# A nanobody against 3,4-dihydroxy-2-butanone 4-phosphate synthase

Let's begin with one arginine on a helix of our target, 3,4-dihydroxy-2-butanone 4-phosphate synthase from a basidiomycete fungus. It offers both a long carbon stem and a charged tip, and two loops of our 112-residue nanobody meet on it.

Here is the target: MSTSTSARTKKAPTRVRNTSAGHGHGATPPASTTSSSSATALATASASASASASSAPSTQGAEEHWQLDSIEDALVDIRRGEFVVVVDDMDRENEGDLIIAAHNISTEQMAWLIRHSSGYICICLPAQRLEELDIKMMVEDNQDKNKTAYTVTVDYRHGTTTGISAHDRALTAVKLTDPSSTAADFSRPGHLVPLRAVDGGVLARKGHTEASIDLCRLAGLPPAGIICELVKADDPMGSMARRDDCFKFARDWGLKMISIEQIEQYRKQKGL

And here is the starting nanobody: EVQLVESGGGLVQAGGSLRLSCVASGITISNNIMAWYRQPPGNERDWVATIAGDTTDYADSVKGRFTVSRDNAKNTLYLQMNSLEPEDTATYYCWDTDNFIWGQGTLVTVSS

The two are predicted to dock like this:
Amino acid sequence: MSTSTSARTKKAPTRVRNTSAGHGHGATPPASTTSSSSATALATASASASASASSAPSTQGAEEHWQLDSIEDALVDIRRGEFVVVVDDMDRENEGDLIIAAHNISTEQMAWLIRHSSGYICICLPAQRLEELDIKMMVEDNQDKNKTAYTVTVDYRHGTTTGISAHDRALTAVKLTDPSSTAADFSRPGHLVPLRAVDGGVLARKGHTEASIDLCRLAGLPPAGIICELVKADDPMGSMARRDDCFKFARDWGLKMISIEQIEQYRKQKGL
Amino acid sequence: EVQLVESGGGLVQAGGSLRLSCVASGITISNNIMAWYRQPPGNERDWVATIAGDTTDYADSVKGRFTVSRDNAKNTLYLQMNSLEPEDTATYYCWDTDNFIWGQGTLVTVSS
Repeated sequence: MSTSTSARTKKAPTRVRNTSAGHGHGATPPASTTSSSSATALATASASASASASSAPSTQGAEEHWQLDSIEDALVDIRRGEFVVVVDDMDRENEGDLIIAAHNISTEQMAWLIRHSSGYICICLPAQRLEELDIKMMVEDNQDKNKTAYTVTVDYRHGTTTGISAHDRALTAVKLTDPSSTAADFSRPGHLVPLRAVDGGVLARKGHTEASIDLCRLAGLPPAGIICELVKADDPMGSMARRDDCFKFARDWGLKMISIEQIEQYRKQKGL
Repeated sequence: EVQLVESGGGLVQAGGSLRLSCVASGITISNNIMAWYRQPPGNERDWVATIAGDTTDYADSVKGRFTVSRDNAKNTLYLQMNSLEPEDTATYYCWDTDNFIWGQGTLVTVSS
């Protein structure tokens, strides 16, 4: 069928911005109120998600066709702290991940991610950052088929309880990107899963780990991304989303959808 | 050893201008994706501007007033800030995205 439902009844949560509109700091005090409003707005924003989504027109009698968004448009969303759907090659994982910058992810955004993903939420970090924080590989002999570089899980120690809540995992993610954090600020094991990105990003390894780092880097943000695989919407068996499912999800929630190959080509073209 | 050092902050009246500098030592920043951030008092650190290769981008609140640039011979990143407003009051930080390094910050105070 054509693109999404005509009304676009959903909107992924966006980070409530501190004041950047040239007004005083007045909008900032509502950050805690706005965080509550963002949680409430998530429920209400599901009715109005279409405004910024860029869905390529898809028209046909009985067939619809999805198109990927541009990297430059996706970078705008990443820089603003919004989710992007990133798909890989069908020969690799044939999966789509939700990706968001880690440095300022909110509790509401983490909660939304938990509800719409596999729930095995990872933070992708450069090898140097993991070394600085003394976060070690989960196992010596990596038996994962794609050689995904799982490290020991971590929780931030301060202002958290058990570490598993959306609040605690969001705080842990933010603090992993905070240059003032030290190795002693994190307990091991924990409930957020760091992944070691290969130096060189997608030009060196074509995985979602490296894609998330590259997107954050290209956006001028701390090079750390939160990723988690999309599950198929409304499937009571919890099956994984494939490309068509990912496209429908992106359109339904007003998110950009890109591929790892596009990121690779963009970097080559720009010399970045 | 490896560090980014910002300078050029200070007190300026609304409508005025300042030029911030960020000098890198121990690394070369000429091919790096560099950015400026700012942290208003009591607030989170906010993105201001990015320079990547020949491409620059700016937060909406500063577009048209601020210009990021760099001088590779001096290994220095700049932020030219014009038409300053009291809302621009913040500590400004230089960020090297490729090396995951923050500067120590320079305070800009814009008085009305």

Numbering runs sequentially along each chain, with no antibody scheme. Every structure and outcome here is computed, and none comes from an experiment.

Our arginine is target R217. Binder I33 and T97 rest against it, and binder D98 pairs with its charge. Just beyond lies a target loop, G220 to P223, which meets binder Y37, W95 and F100. We compare each variant with the working design, meaning the best so far, and every swap is in the binder.

## 1. W95F

We start in CDR3, where W95 lies against target L221, P222 and P223, and swap it for phenylalanine. Predicted affinity rises sharply, and this becomes the working design.

F95 keeps target L221 and P222, the pose shifts, and binder D60 loses its salt bridge to target R80. Lost contacts hardly explain a gain, but perhaps the smaller ring lets the nanobody settle more comfortably.

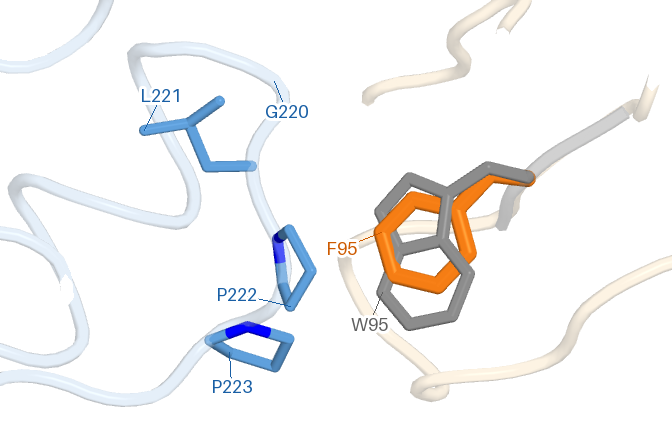
W95F beside target L221, P222 and P223, with the old side chain gray, the new one orange and target residues blue. In every panel, a dashed line is a polar contact in that particular model; a bond that most other predictions lack is treated as absent in the text.

## 2. I33L

In CDR1, I33 touches target R217 and L218, and we try its isomer, leucine. Predicted affinity falls steeply, so I33 stays.

No reliable pose emerges for us to inspect. Leucine branches farther from the backbone, which may suit this spot poorly.

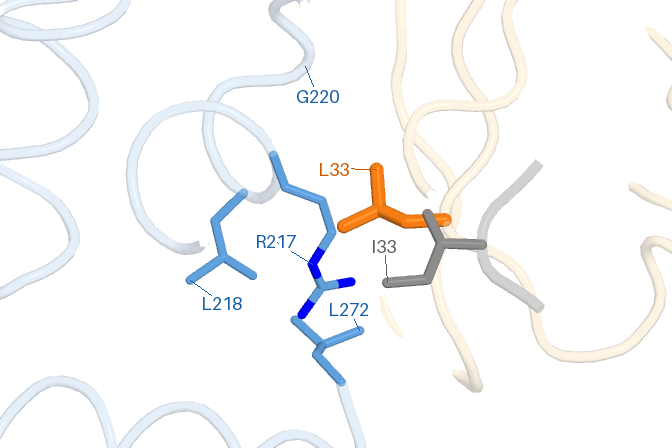
I33L near target R217, L218 and L272.

## 3. F95L and T97W

Now take two CDR3 swaps together. F95, on target L221 and P222, becomes leucine, while T97, on target R217 and G220, becomes tryptophan. The result is a large fall in predicted affinity, and we keep neither.

The binder cannot be placed with confidence. Losing the ring at 95 or crowding position 97 could each be responsible.

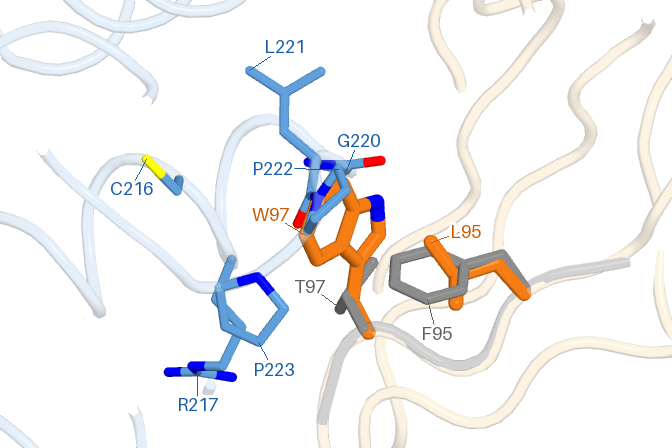
F95L and T97W laid onto the earlier pose, by target R217, G220, L221 and P222.

## 4. D57W

Over in CDR2, D57 forms a salt bridge with target R79. What does tryptophan do here? Predicted affinity drops a long way, and D57 remains.

W57 lies against target T44 and R79 in a shifted pose. The charge pair is gone, though the trouble may instead be a bulky ring pushing the binder out of position.

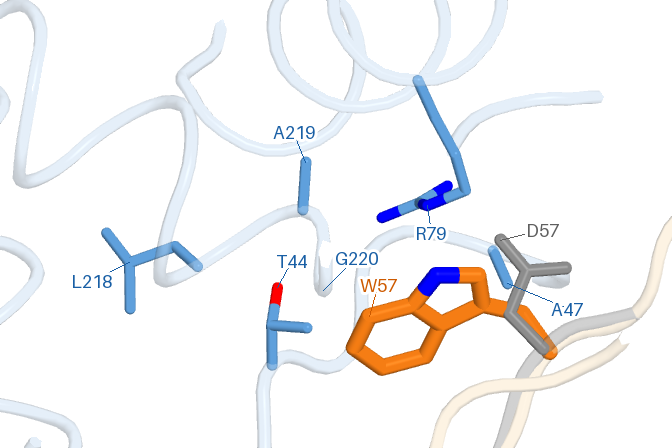
D57W near target T44 and R79, with the old binder laid onto the new pose.

## 5. F100W

Back in CDR3, F100 sits among target P126, R129, T177, P222 and P223. With tryptophan in its place, predicted affinity rises, and we carry W100 forward.

It holds all those neighbors and also reaches target L125 and A224. The broader ring probably fills spare room, with the target's prolines offering good surfaces for an aromatic face.

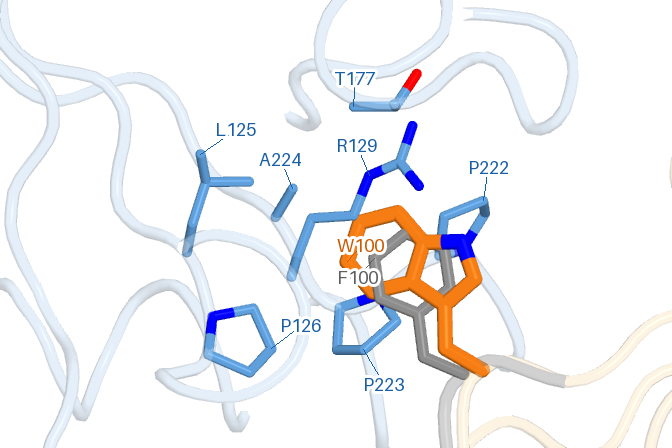
F100W among target L125, P126, R129, T177, P222, P223 and A224.

## 6. I33P

We return to I33, still on target R217 and L218, and put in proline. Predicted affinity is essentially unchanged, so the working design keeps isoleucine.

P33 touches the same residues. Binder T50 gains target A219 and binder T97 hydrogen-bonds to the backbone of target R217, while binder W102 leaves target P179. A compact nonpolar residue seems sufficient, and the other changes may cancel.

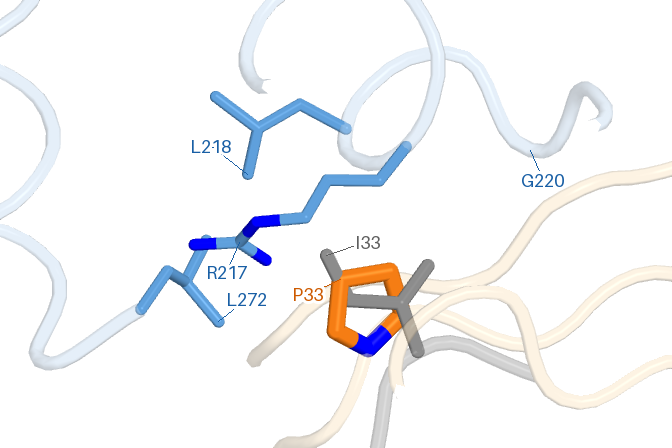
I33P beside target R217 and L218.

## 7. I33L

Leucine again replaces I33 against target R217 and L218, this time with W100 in the binder. Predicted affinity falls, and we set the variant aside.

Now we have a pose to read: L33 keeps both neighbors and extends to target L272. The added contact brings no benefit, which suggests that shape matters more here than reach.

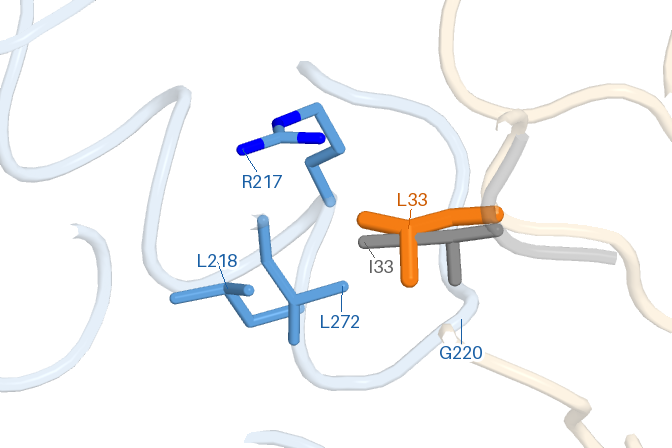
I33L with target R217, L218, G220 and L272.

## 8. I33F

Suppose I33 gives its place on target R217 and L218 to phenylalanine. Predicted affinity falls heavily, and isoleucine stays.

F33 keeps those contacts and adds target L272, but the pose shifts. Binder A52 loses target L272, and binder T50 and T97 both lose target G220. The ring plausibly acts as a wedge, lifting its neighbors away.

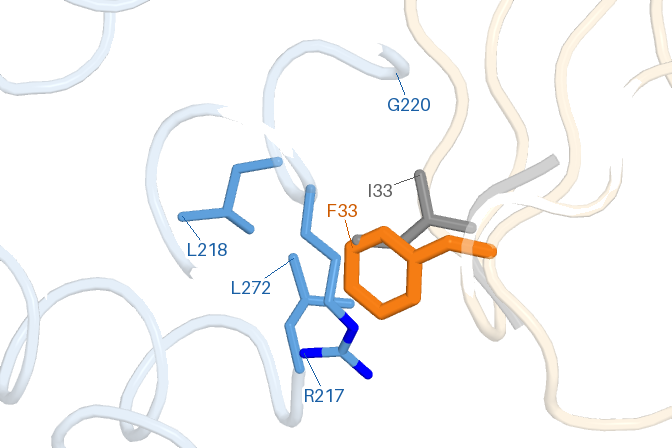
I33F near target R217, L218 and L272.

## 9. I33G and W100L

Here I33, on target R217 and L218, becomes glycine, and W100, in the target patch around P126 and P222, becomes leucine. We see a steep drop in predicted affinity and take neither swap forward.

There is no trustworthy pose. Both swaps remove nonpolar surface, a likely cost, but we cannot divide the blame.

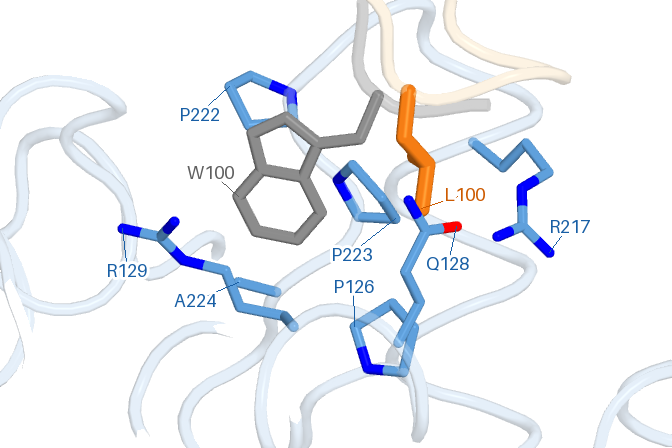
W100L among target P126, R129, P222 and P223.

## 10. D57E and T97V

Next, D57, salt-bridged to target R79, becomes glutamate, and T97, against target R217 and G220, becomes valine. Predicted affinity rises, and both join the working design.

E57 rests on target R79 without the salt bridge, so that bond appears dispensable. V97 keeps threonine's neighbors while trading a hydroxyl for a methyl. Better nonpolar packing could be the reason, but neither swap is tested alone.

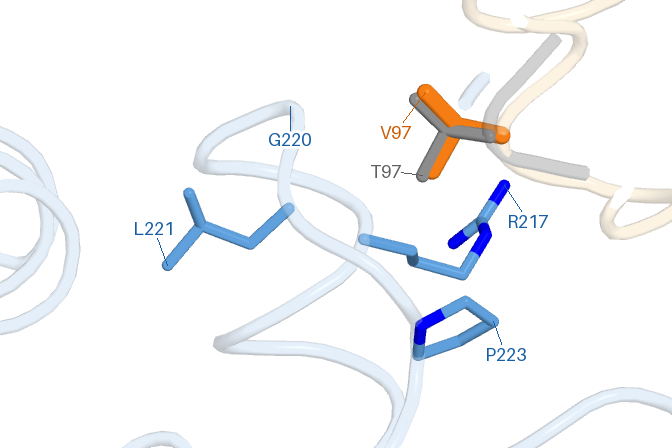
T97V beside target R217 and G220.

## 11. F95D

At this point F95 leans on target P222, and we swap it for aspartate. Down goes predicted affinity, by a wide margin, so F95 is retained.

D95 only grazes target G220, and binder W100 loses target L125. A short, charged side chain is probably a poor cover for this nonpolar loop.

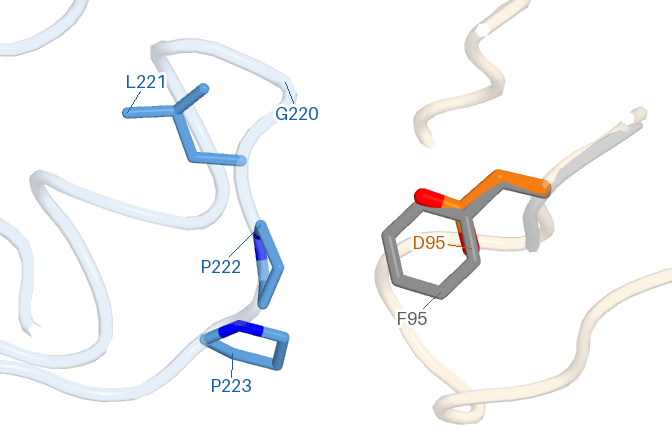
F95D by the target loop from G220 to P223.

## 12. A35H and T50Y

Binder A35 in CDR1 just brushes target G220, and binder T50 in CDR2 sits against it. They become histidine and tyrosine, respectively. Predicted affinity falls far below that of the working design, which stands.

The pose is too uncertain to read. Glycine allows a close approach, so either larger residue might obstruct it.

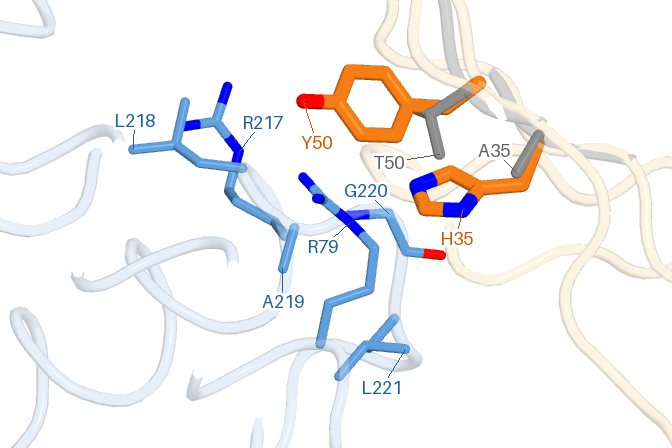
A35H and T50Y laid onto the earlier pose, near target R79, A219 and G220.

## 13. V97S

V97 contacts target R217 and G220, and we try serine. Predicted affinity holds about level, and we stay with valine.

S97 keeps those contacts and hydrogen-bonds to the backbone of target R217 and L221. Binder T50 bonds to the backbone of target A219, and binder F95 gains target G220 and L221, while binder N99 loses its backbone hydrogen bond to target Q128. The new bonds may only repay that loss and the cost of taking polar groups out of water.

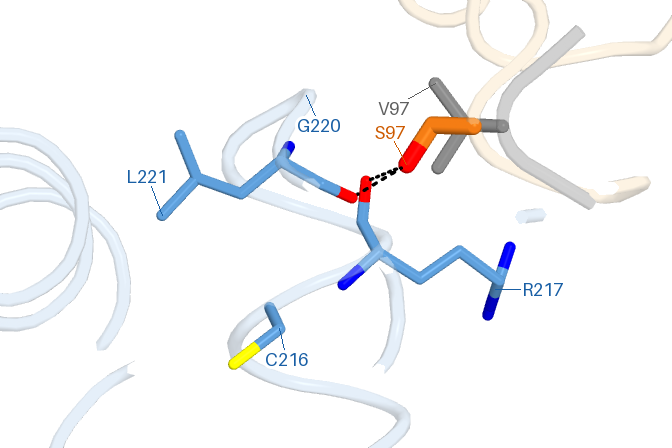
V97S beside target R217, G220 and L221.

## 14. V97Y

The same valine, on target R217 and G220, now becomes tyrosine. This brings a large fall in predicted affinity, and V97 stays.

Y97 lies on target P222 and P223 instead, with the binder in a different pose. The ring probably cannot fit where threonine, valine and serine do.

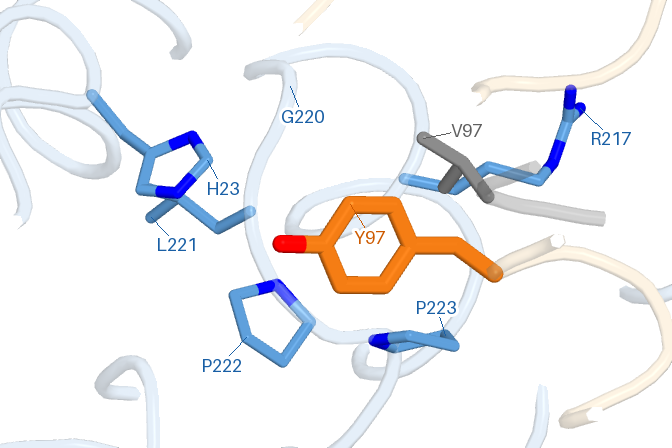
V97Y with target R217, G220, P222 and P223.

## 15. F95A

We swap F95, resting on target P222, for alanine. Predicted affinity falls sharply, and we keep phenylalanine.

A95 has no consistent contact with the target. The pose shifts, binder N43 loses target T19, and binder W100 loses target L125. Since alanine is uncharged, losing the ring's bulk seems enough to unsettle the interface.

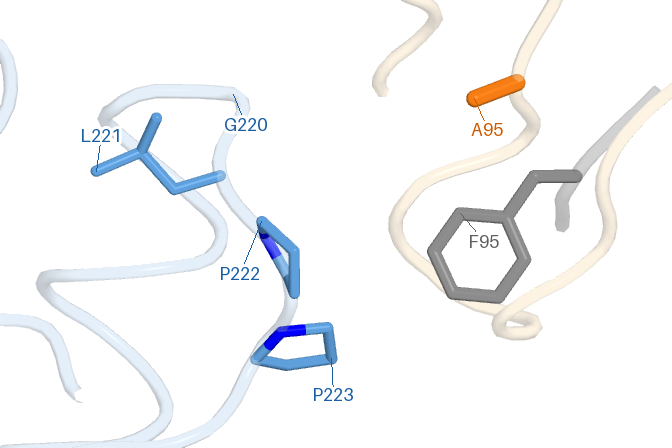
F95A near target G220, L221, P222 and P223.

## What this target wants

Our best design carries D57E, W95F, T97V and F100W. Its predicted affinity is far above the start, and its interface is confidently modelled.

Here is its sequence: EVQLVESGGGLVQAGGSLRLSCVASGITISNNIMAWYRQPPGNERDWVATIAGDTTEYADSVKGRFTVSRDNAKNTLYLQMNSLEPEDTATYYCFDVDNWIWGQGTLVTVSS

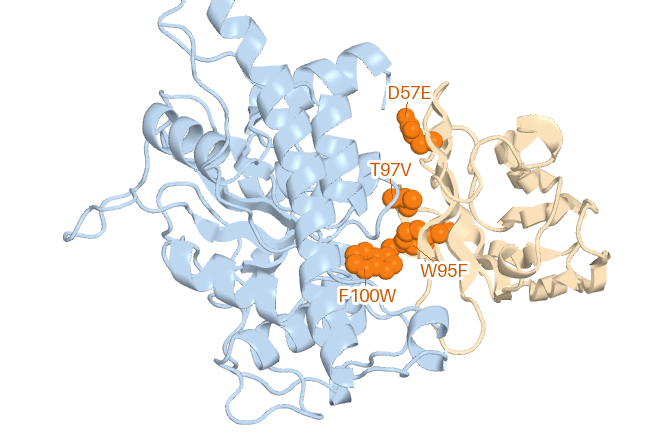
The whole final complex, with the target pale blue, the binder pale orange and side chains that differ from the start as orange spheres.

So what do we take away? The predictions favor CDR3 aromatics of well-matched size around target P222. At binder 95, phenylalanine does much better than tryptophan, alanine or aspartate. At binder 100, tryptophan beats phenylalanine and reaches target L125 and A224.

Against target R217, they favor compact residues: isoleucine or proline at binder 33, and valine or serine at binder 97. Glutamate at binder 57, facing target R79, is supported only together with V97. The modelled interface also retains binder Y37 on the backbone of target G220, and salt bridges from binder D98, E44 and D46 to target R217, R15 and R17, respectively, though no variant tests these.

The predictions disfavor leucine or phenylalanine at binder 33, large rings at 57 or 97, enlarging 35 and 50 together, and shrinking 33 and 100 together. Extra contacts alone do not promise higher predicted affinity here, so match each side chain to the room available.